# Side-chain preferences at a nanobody interface with a HicA toxin

The target is a HicA-family addiction module toxin from a bacterium of the candidate phyla.

Target sequence: MPRITPIHWRKLLKVLEMEGAIVVGQTGDHIELKKPGAIRRLVVPRYKNIPVFIIENNLKTAGISRQRYFELLRKV

Starting nanobody, numbered sequentially along the chain like the target: QVQLVESGGGLVQAGGSLRLSCAASGYISSIYLMGWFRQAPGKEREGVAAMIIGGGIPLYADSVKGRFTISRDKGKNTVYLQMDSLKPEDTATYYCAAFSGTKKGDSKDHWGQGTQVTVSS

Here is the predicted structure of the unmutated complex.
Amino acid sequence: MPRITPIHWRKLLKVLEMEGAIVVGQTGDHIELKKPGAIRRLVVPRYKNIPVFIIENNLKTAGISRQRYFELLRKV
Amino acid sequence: QVQLVESGGGLVQAGGSLRLSCAASGYISSIYLMGWFRQAPGKEREGVAAMIIGGGIPLYADSVKGRFTISRDKGKNTVYLQMDSLKPEDTATYYCAAFSGTKKGDSKDHWGQGTQVTVSS
Repeated sequence: MPRITPIHWRKLLKVLEMEGAIVVGQTGDHIELKKPGAIRRLVVPRYKNIPVFIIENNLKTAGISRQRYFELLRKV
Repeated sequence: QVQLVESGGGLVQAGGSLRLSCAASGYISSIYLMGWFRQAPGKEREGVAAMIIGGGIPLYADSVKGRFTISRDKGKNTVYLQMDSLKPEDTATYYCAAFSGTKKGDSKDHWGQGTQVTVSS
């Protein structure tokens, strides 16, 4: 199974939106999303190379498996 | 160019507390995220807590929510990790990390040398 690597914030945003997250706020530094069923908001920093920790935290909160993430990532 | 100095590690009993500090110095103007990562022997390094600098937004791993608190001293470019209700499974080398870059340009990560946290049962 491939390793998760840093990606552009727009790619992570797209993955989350494809899985039902909805943008509920944003600033110059980050975007906040809400996904039905998730216990807290998702946070995407607006940077070219998002650290893996941020990606993993978002996937876990959104209930997106690693396999599903890579499937979605191929479409963005 | 960016130097990170961790302090505050040590040996504590389960249920105890420690406070880690990480002071950033050098070329720090483009740091957008600072945080704490940990690595136990034989395991991959994992994220613990981080703060988006621009908005002061904390992020936590699920395993530490409610027990650990990340905070920042805005005037000194220092982040802290208050670790309460410590468990033996929190035992690891804790690393401060900072992430710099621009929304358009290259990103770079910076790491401290680590501080040992040992939680005995």

All structures and changes in binding described here are computational predictions, not experimental observations.

## CDR2 and its neighbours

The first design makes the edit Ile52Leu in the binder's CDR2, where isoleucine rests against Val43 on a target strand. Predicted binding is essentially unchanged, and the starting design remains the parent. Leucine meets the target's His30 instead, while the binder's Ile57 loses Val43. The isomer appears to redistribute contact without improving the fit.

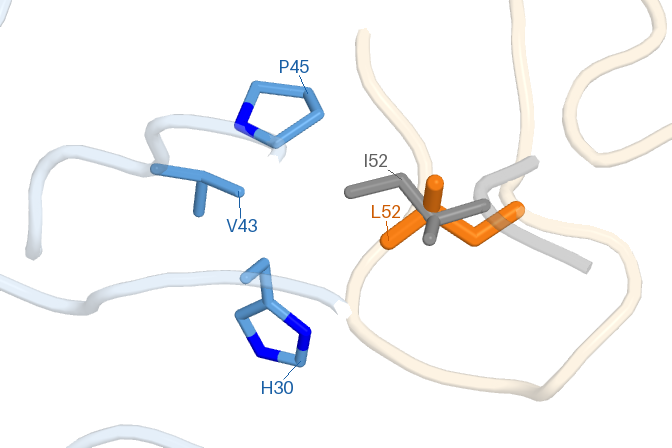
Ile52Leu beside target His30, Val43 and Pro45, with the old side chain in gray, the new one in orange and target residues in blue. Each close-up shows one of several predicted models, with close polar atoms joined by dashes; some don't hold up in repeat predictions, and the text doesn't count them.

The next design combines Leu59Ile/Gly101Arg/Asp106Glu/Asp109Ile. In the parent, Leu59 of CDR2 grazes Phe53 and Ile54 on a target helix. In CDR3, Gly101 brushes the target's Tyr47, Asp106 forms a salt bridge with its Lys48, and Asp109 has no lasting partner. This design is predicted to bind more tightly and becomes the parent.

Ile59 settles against Phe53, Ile54 and Asn57, and Ile109 covers Tyr47. Arg101 forms a salt bridge with target Asp29 and a hydrogen bond to the Gly28 backbone, while Glu106 gives up the bridge to Lys48. In the binder's framework, Phe37 gains target Pro51 and Ala61 gains Phe53, although CDR1 loses the contacts of Tyr32 with Tyr47 and Leu33 with Ile54. Better nonpolar coverage and the new charge pair plausibly outweigh the losses, but no edit can be credited individually.

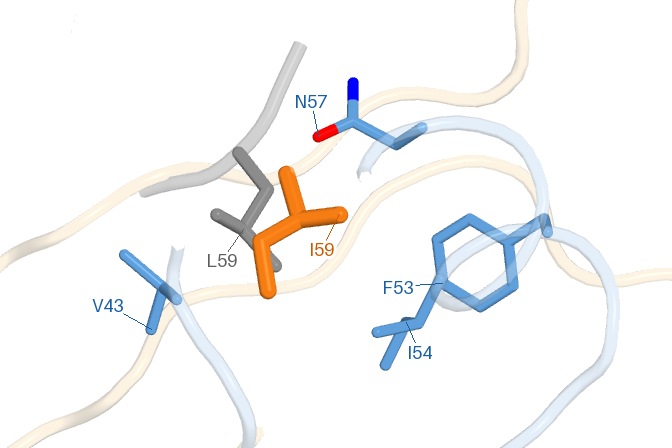
Leu59Ile with target Val43, Phe53, Ile54 and Asn57.

Ile59Val shortens the side chain now lying against target Phe53, Ile54 and Asn57. The model predicts weaker binding, and the parent is kept. The variant has no reliably placed complex. Valine retains isoleucine's branching but lacks one carbon, so reach toward the helix probably matters.

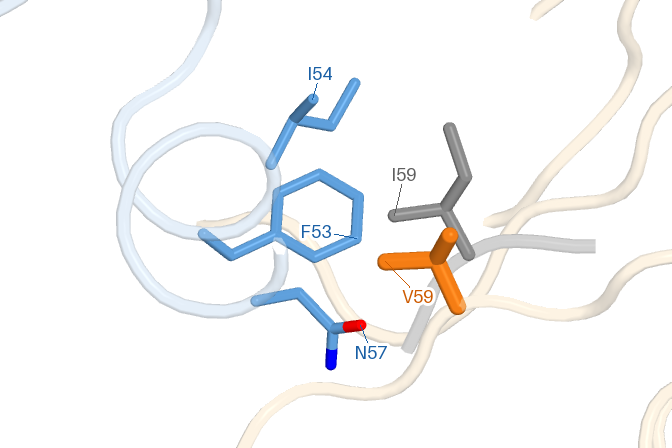
Ile59Val with target Phe53, Ile54 and Asn57.

Ala50Val/Ile59Trp/Arg101His/Ser107Ile alters CDR2 and CDR3 together. Ala50 and Ile59 both touch target Phe53, Arg101 pairs with Asp29, and Ser107 lies against Tyr47. Binding is predicted to be much weaker, and the edits are dropped. No dependable arrangement emerges. Larger residues could crowd the helix, and histidine, shorter and mostly uncharged, is a poor substitute for arginine in a salt bridge.

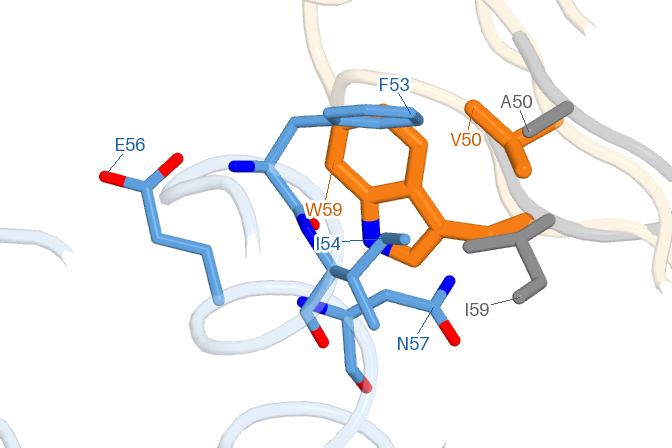
Ile59Trp and Ala50Val laid onto the parent's pose, with target Phe53, Ile54, Glu56 and Asn57.

Ile52Val trims a residue that touches both His30 and Val43 of the target in this parent. The variant is predicted to bind about as tightly, so the parent stays. Valine keeps His30 and lets go of Val43. Together with the leucine result, this suggests that position 52 accepts various medium-sized aliphatic side chains.

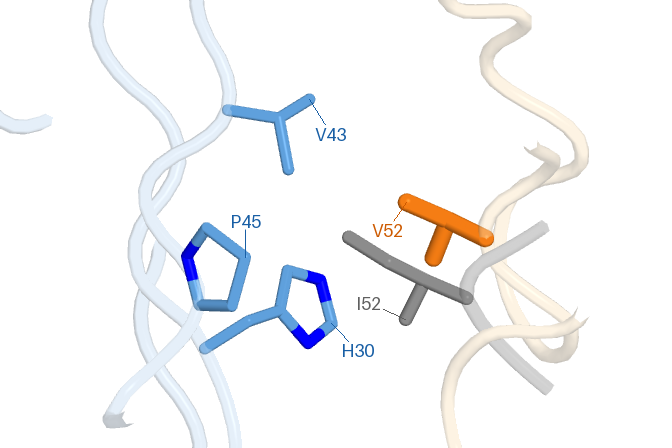
Ile52Val with target His30, Val43 and Pro45.

## CDR1, CDR2 and the target's loops and strands

In Tyr32Trp/Ile59Leu/Arg101Tyr/Ser107Leu, the binder's Tyr32 and Arg101 both start against target Asp29, Ile59 against the helix, and Ser107 against Tyr47. The design is predicted to bind far more weakly and is set aside. Its position on the target is uncertain. Tyrosine cannot supply arginine's charge, and leucine only skimmed the helix in the starting design, but the added bulk at 32 and 107 may also contribute.

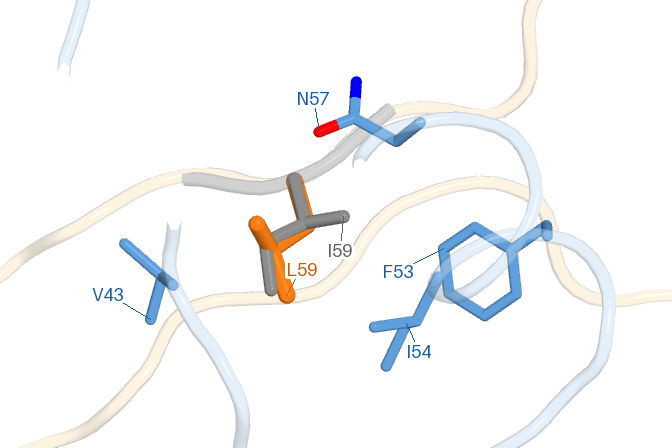
Ile59Leu laid onto the parent's pose, with target Val43, Phe53, Ile54 and Asn57.

Ile57Val shortens a CDR2 side chain that leans on target Val43. Predicted binding weakens, leaving the parent in place. Valine makes no persistent contact with the target, so the extra carbon of isoleucine seems necessary to reach the strand. The same substitution was tolerated at position 52, where the residue still had a partner afterward.

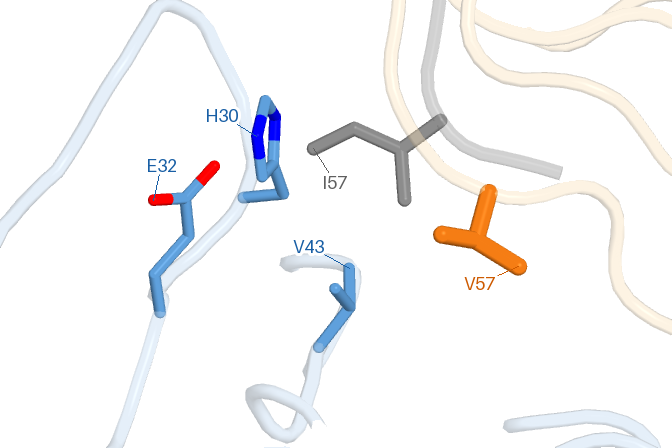
Ile57Val with target His30, Glu32 and Val43.

Tyr32Trp/Ala50Ser/Ile57Tyr/Ile109Thr replaces residues that contact target Asp29, Phe53, Val43 and Tyr47, respectively. Much weaker binding is predicted, and nothing is carried forward. The model cannot settle on a complex. Serine and threonine bring hydroxyls to nonpolar contacts, while the larger rings may not fit, and these possibilities cannot be separated.

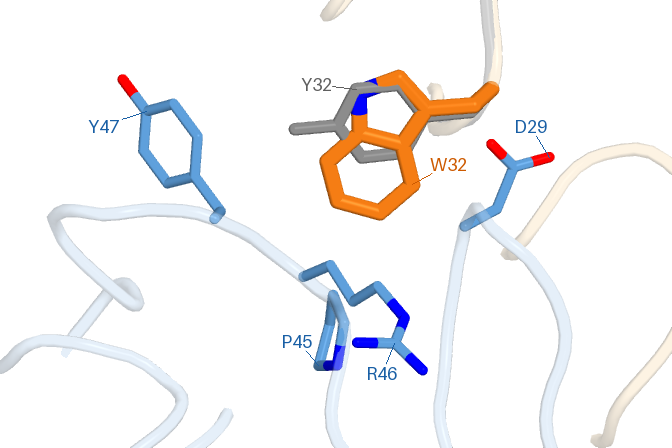
Tyr32Trp laid onto the parent's pose, with target Asp29, Pro45, Arg46 and Tyr47.

Tyr32Phe removes only the hydroxyl from the CDR1 ring that touches target Asp29. This design is predicted to bind much more tightly and becomes the parent. Phe32 contacts both Asp29 and Tyr47, and the binder's Arg101 gains a hydrogen bond to the backbone of target Arg46, although Ile59 slips off Phe53. A hydroxyl is costly to bury without a good partner, and its removal may let the ring sit more closely between the two target loops.

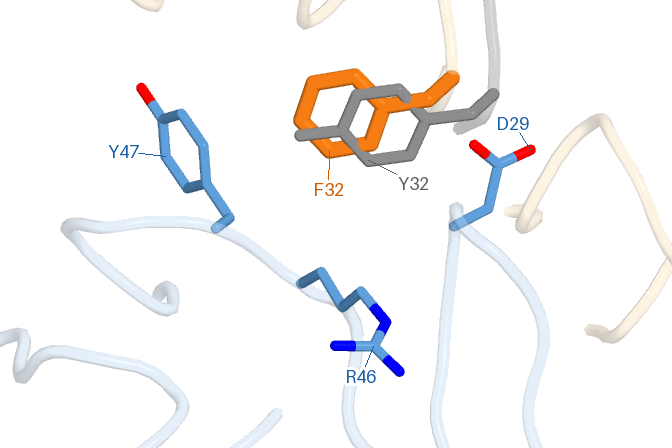
Tyr32Phe with target Asp29, Arg46 and Tyr47.

The design Ile52Gly/Ile57Val/Phe99Ala/Ser107Tyr changes both isoleucines that now lie on target His30 and Val43. It also changes Phe99, which spans Tyr47 and Pro51, and Ser107, beside Tyr47. It is predicted to bind far more weakly and is discarded. No trustworthy structure results, but the first three edits all strip away nonpolar surface, and Ile57Val was already unfavorable alone.

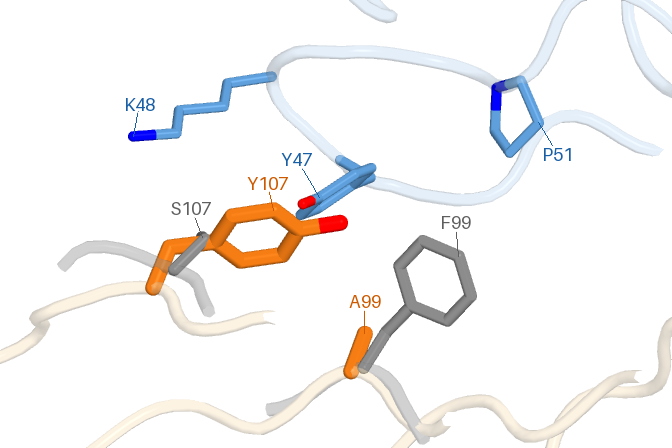
Ser107Tyr and Phe99Ala laid onto the parent's pose, with target Tyr47, Lys48 and Pro51.

Next comes Phe32Tyr/Ile59Leu/Phe99Tyr/Ser100Val. Both phenylalanines touch target Tyr47, Ile59 touches Ile54 and Asn57, and Ser100 has no regular contact. Predicted binding falls sharply, so the parent is retained. The binding geometry is unresolved. Restoring the hydroxyl at 32 reverses a large gain and probably accounts for some of the loss, which leaves the effect of the hydroxyl at 99 unknown.

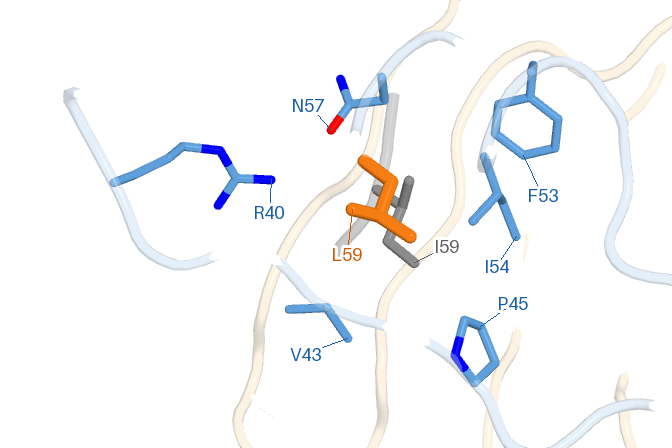
Ile59Leu with target Arg40, Val43, Pro45, Phe53, Ile54 and Asn57.

## The CDR2 turn and surrounding contacts

Ser29Asp/Ile53Gly/Gly56Thr/Pro58Phe edits one CDR1 residue and three in CDR2, none of them in sustained contact with the target. The model predicts tighter binding, and this design becomes the parent. Of the new residues, only Gly53 reaches the target, grazing His30. However, the binder's Ile52 gains target Pro45, and Ile59 recovers Phe53. Direct contacts of the edited residues do not explain the result. Moving a glycine and removing a proline may reshape CDR2 to the benefit of its neighbours.

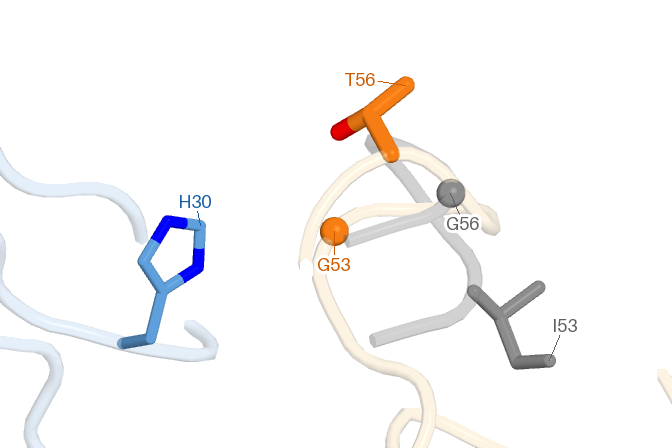
Ile53Gly and Gly56Thr near target His30, with the old binder laid onto the new pose.

In Gly53Ile/Ile59Leu/Arg101Tyr/Ile109Glu, the outgoing Gly53 lies near target His30, Ile59 on the helix, and Ile109 on Tyr47, while Arg101 links Asp29 and the Arg46 backbone. The design is predicted to bind much more weakly and is not kept. Its placement is unreliable. Losing the salt bridge and putting a carboxylate at a nonpolar contact are both plausible causes, as is undoing the recent change in CDR2.

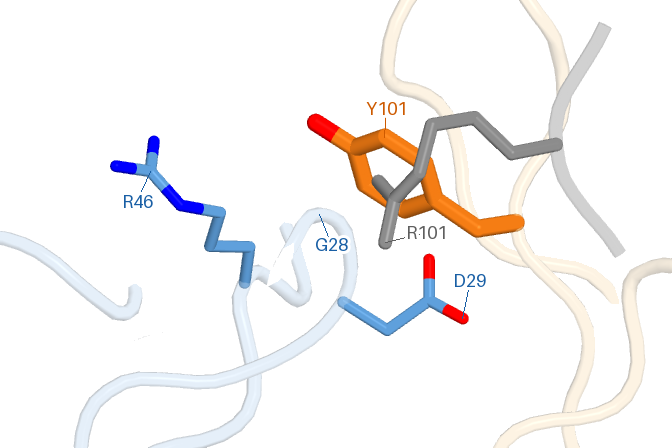
Arg101Tyr with target Gly28, Asp29 and Arg46.

Phe32Ala/Ile57Val/Ile59Arg/Ser107Tyr affects the ring against target Asp29 and Tyr47, the isoleucines on the strands and helix, and the serine beside Tyr47. A large loss of binding is predicted, and the parent stands. With no well-defined complex, the explanation is tentative: alanine and valine would leave gaps, and arginine would carry a charge into a largely hydrophobic patch.

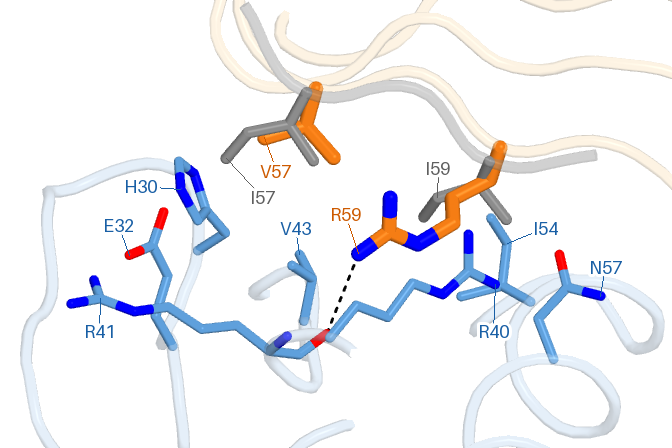
Ile59Arg and Ile57Val with target His30, Glu32, Arg40, Arg41, Val43, Ile54 and Asn57.

The edits Leu33Tyr/Gly53Gln/Ile57Leu/Arg101Ser replace Leu33 on target Pro45, Gly53 near His30, Ile57 on His30 and Val43, and Arg101 opposite Asp29. This combination is predicted to bind far more weakly and is dropped. The model gives no clear docking arrangement. Serine has neither the length nor the charge of arginine, and tyrosine and glutamine may need more room than is available.

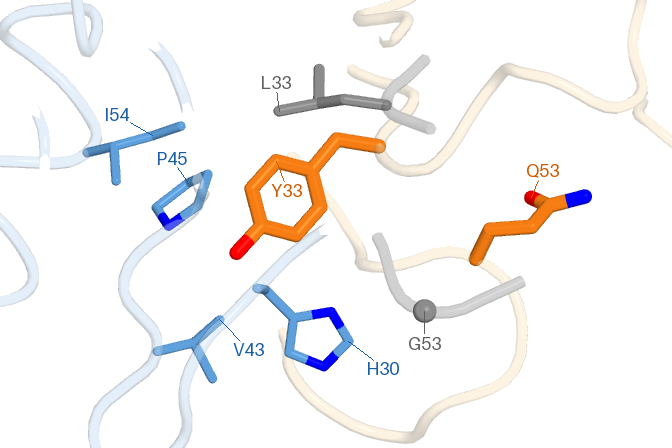
Leu33Tyr and Gly53Gln with target His30, Val43, Pro45 and Ile54.

## The surface around target Tyr47

Phe32Tyr/Gly53Ile/Phe99Tyr/Ile109Glu changes three binder residues that touch target Tyr47, along with the glycine near His30. Predicted binding is much weaker, and the parent is unchanged. The contacts cannot be assigned with confidence. All three edits around Tyr47 add polar groups, so the result is consistent with a preference for nonpolar neighbours there, though Gly53Ile may share responsibility.

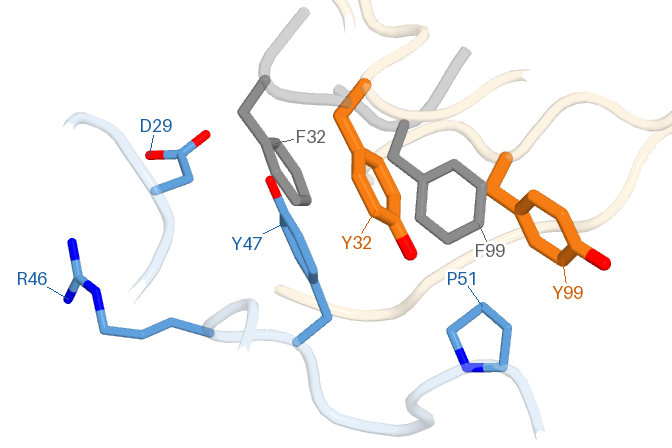
Phe32Tyr and Phe99Tyr with target Asp29, Arg46, Tyr47 and Pro51.

Ser107Pro replaces the small CDR3 residue lying against target Tyr47. The variant is predicted to bind more weakly and is not adopted. Proline keeps Tyr47 and also reaches Lys48, so the contacts do not account for the loss. Its ring restricts the backbone and removes an amide hydrogen, which may disturb the loop.

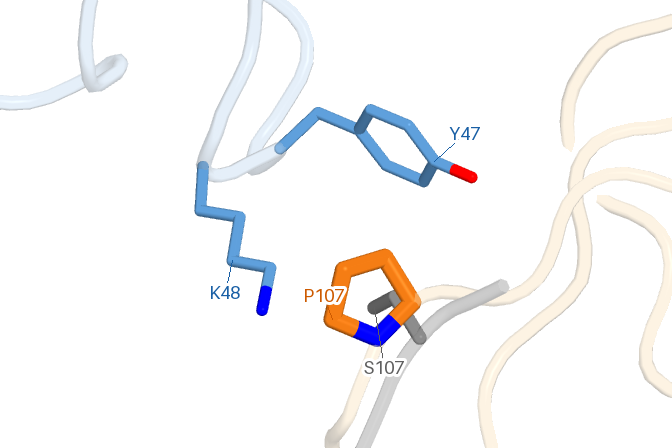
Ser107Pro with target Tyr47 and Lys48.

## What the target asks of a binder

The best design carries Leu59Ile/Gly101Arg/Asp106Glu/Asp109Ile, Tyr32Phe and Ser29Asp/Ile53Gly/Gly56Thr/Pro58Phe. It is predicted to bind much more tightly than the starting nanobody, with a confidently modelled interface.

Final sequence: QVQLVESGGGLVQAGGSLRLSCAASGYIDSIFLMGWFRQAPGKEREGVAAMIGGGTIFIYADSVKGRFTISRDKGKNTVYLQMDSLKPEDTATYYCAAFSRTKKGESKIHWGQGTQVTVSS

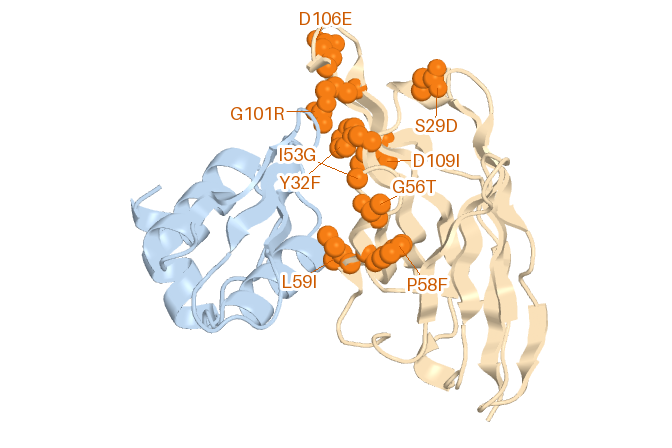
The final complex, with the target in pale blue, the binder in pale orange and side chains that differ from the start as orange spheres.

The predictions favor closely fitted, mostly nonpolar side chains. Around target Tyr47, the clearest preference is for phenylalanine over tyrosine at binder position 32, accompanied by Phe99, Ile109 and a small Ser107. The helix bearing Phe53 is met by Ile59, with Phe37, Ala50 and Ala61. On the strands, position 57 favors isoleucine over valine, whereas 52 tolerates leucine or valine. Leu33 covers target Pro45, and Gly53 belongs to a favorable set of loop edits.

Charged binder residues complement this surface: Arg101 pairs with target Asp29, and the framework's Glu44 and Asp62 pair with Arg3 and Lys60. The arginine was never tested alone, and the framework pairs were never varied.

The predictions argue most directly against a hydroxyl on the ring at 32, shortening Ile57 or Ile59, and proline at 107. Evidence from combined edits also discourages extra bulk against the helix, charges at the nonpolar contacts, and loss of the positive charge facing target Asp29.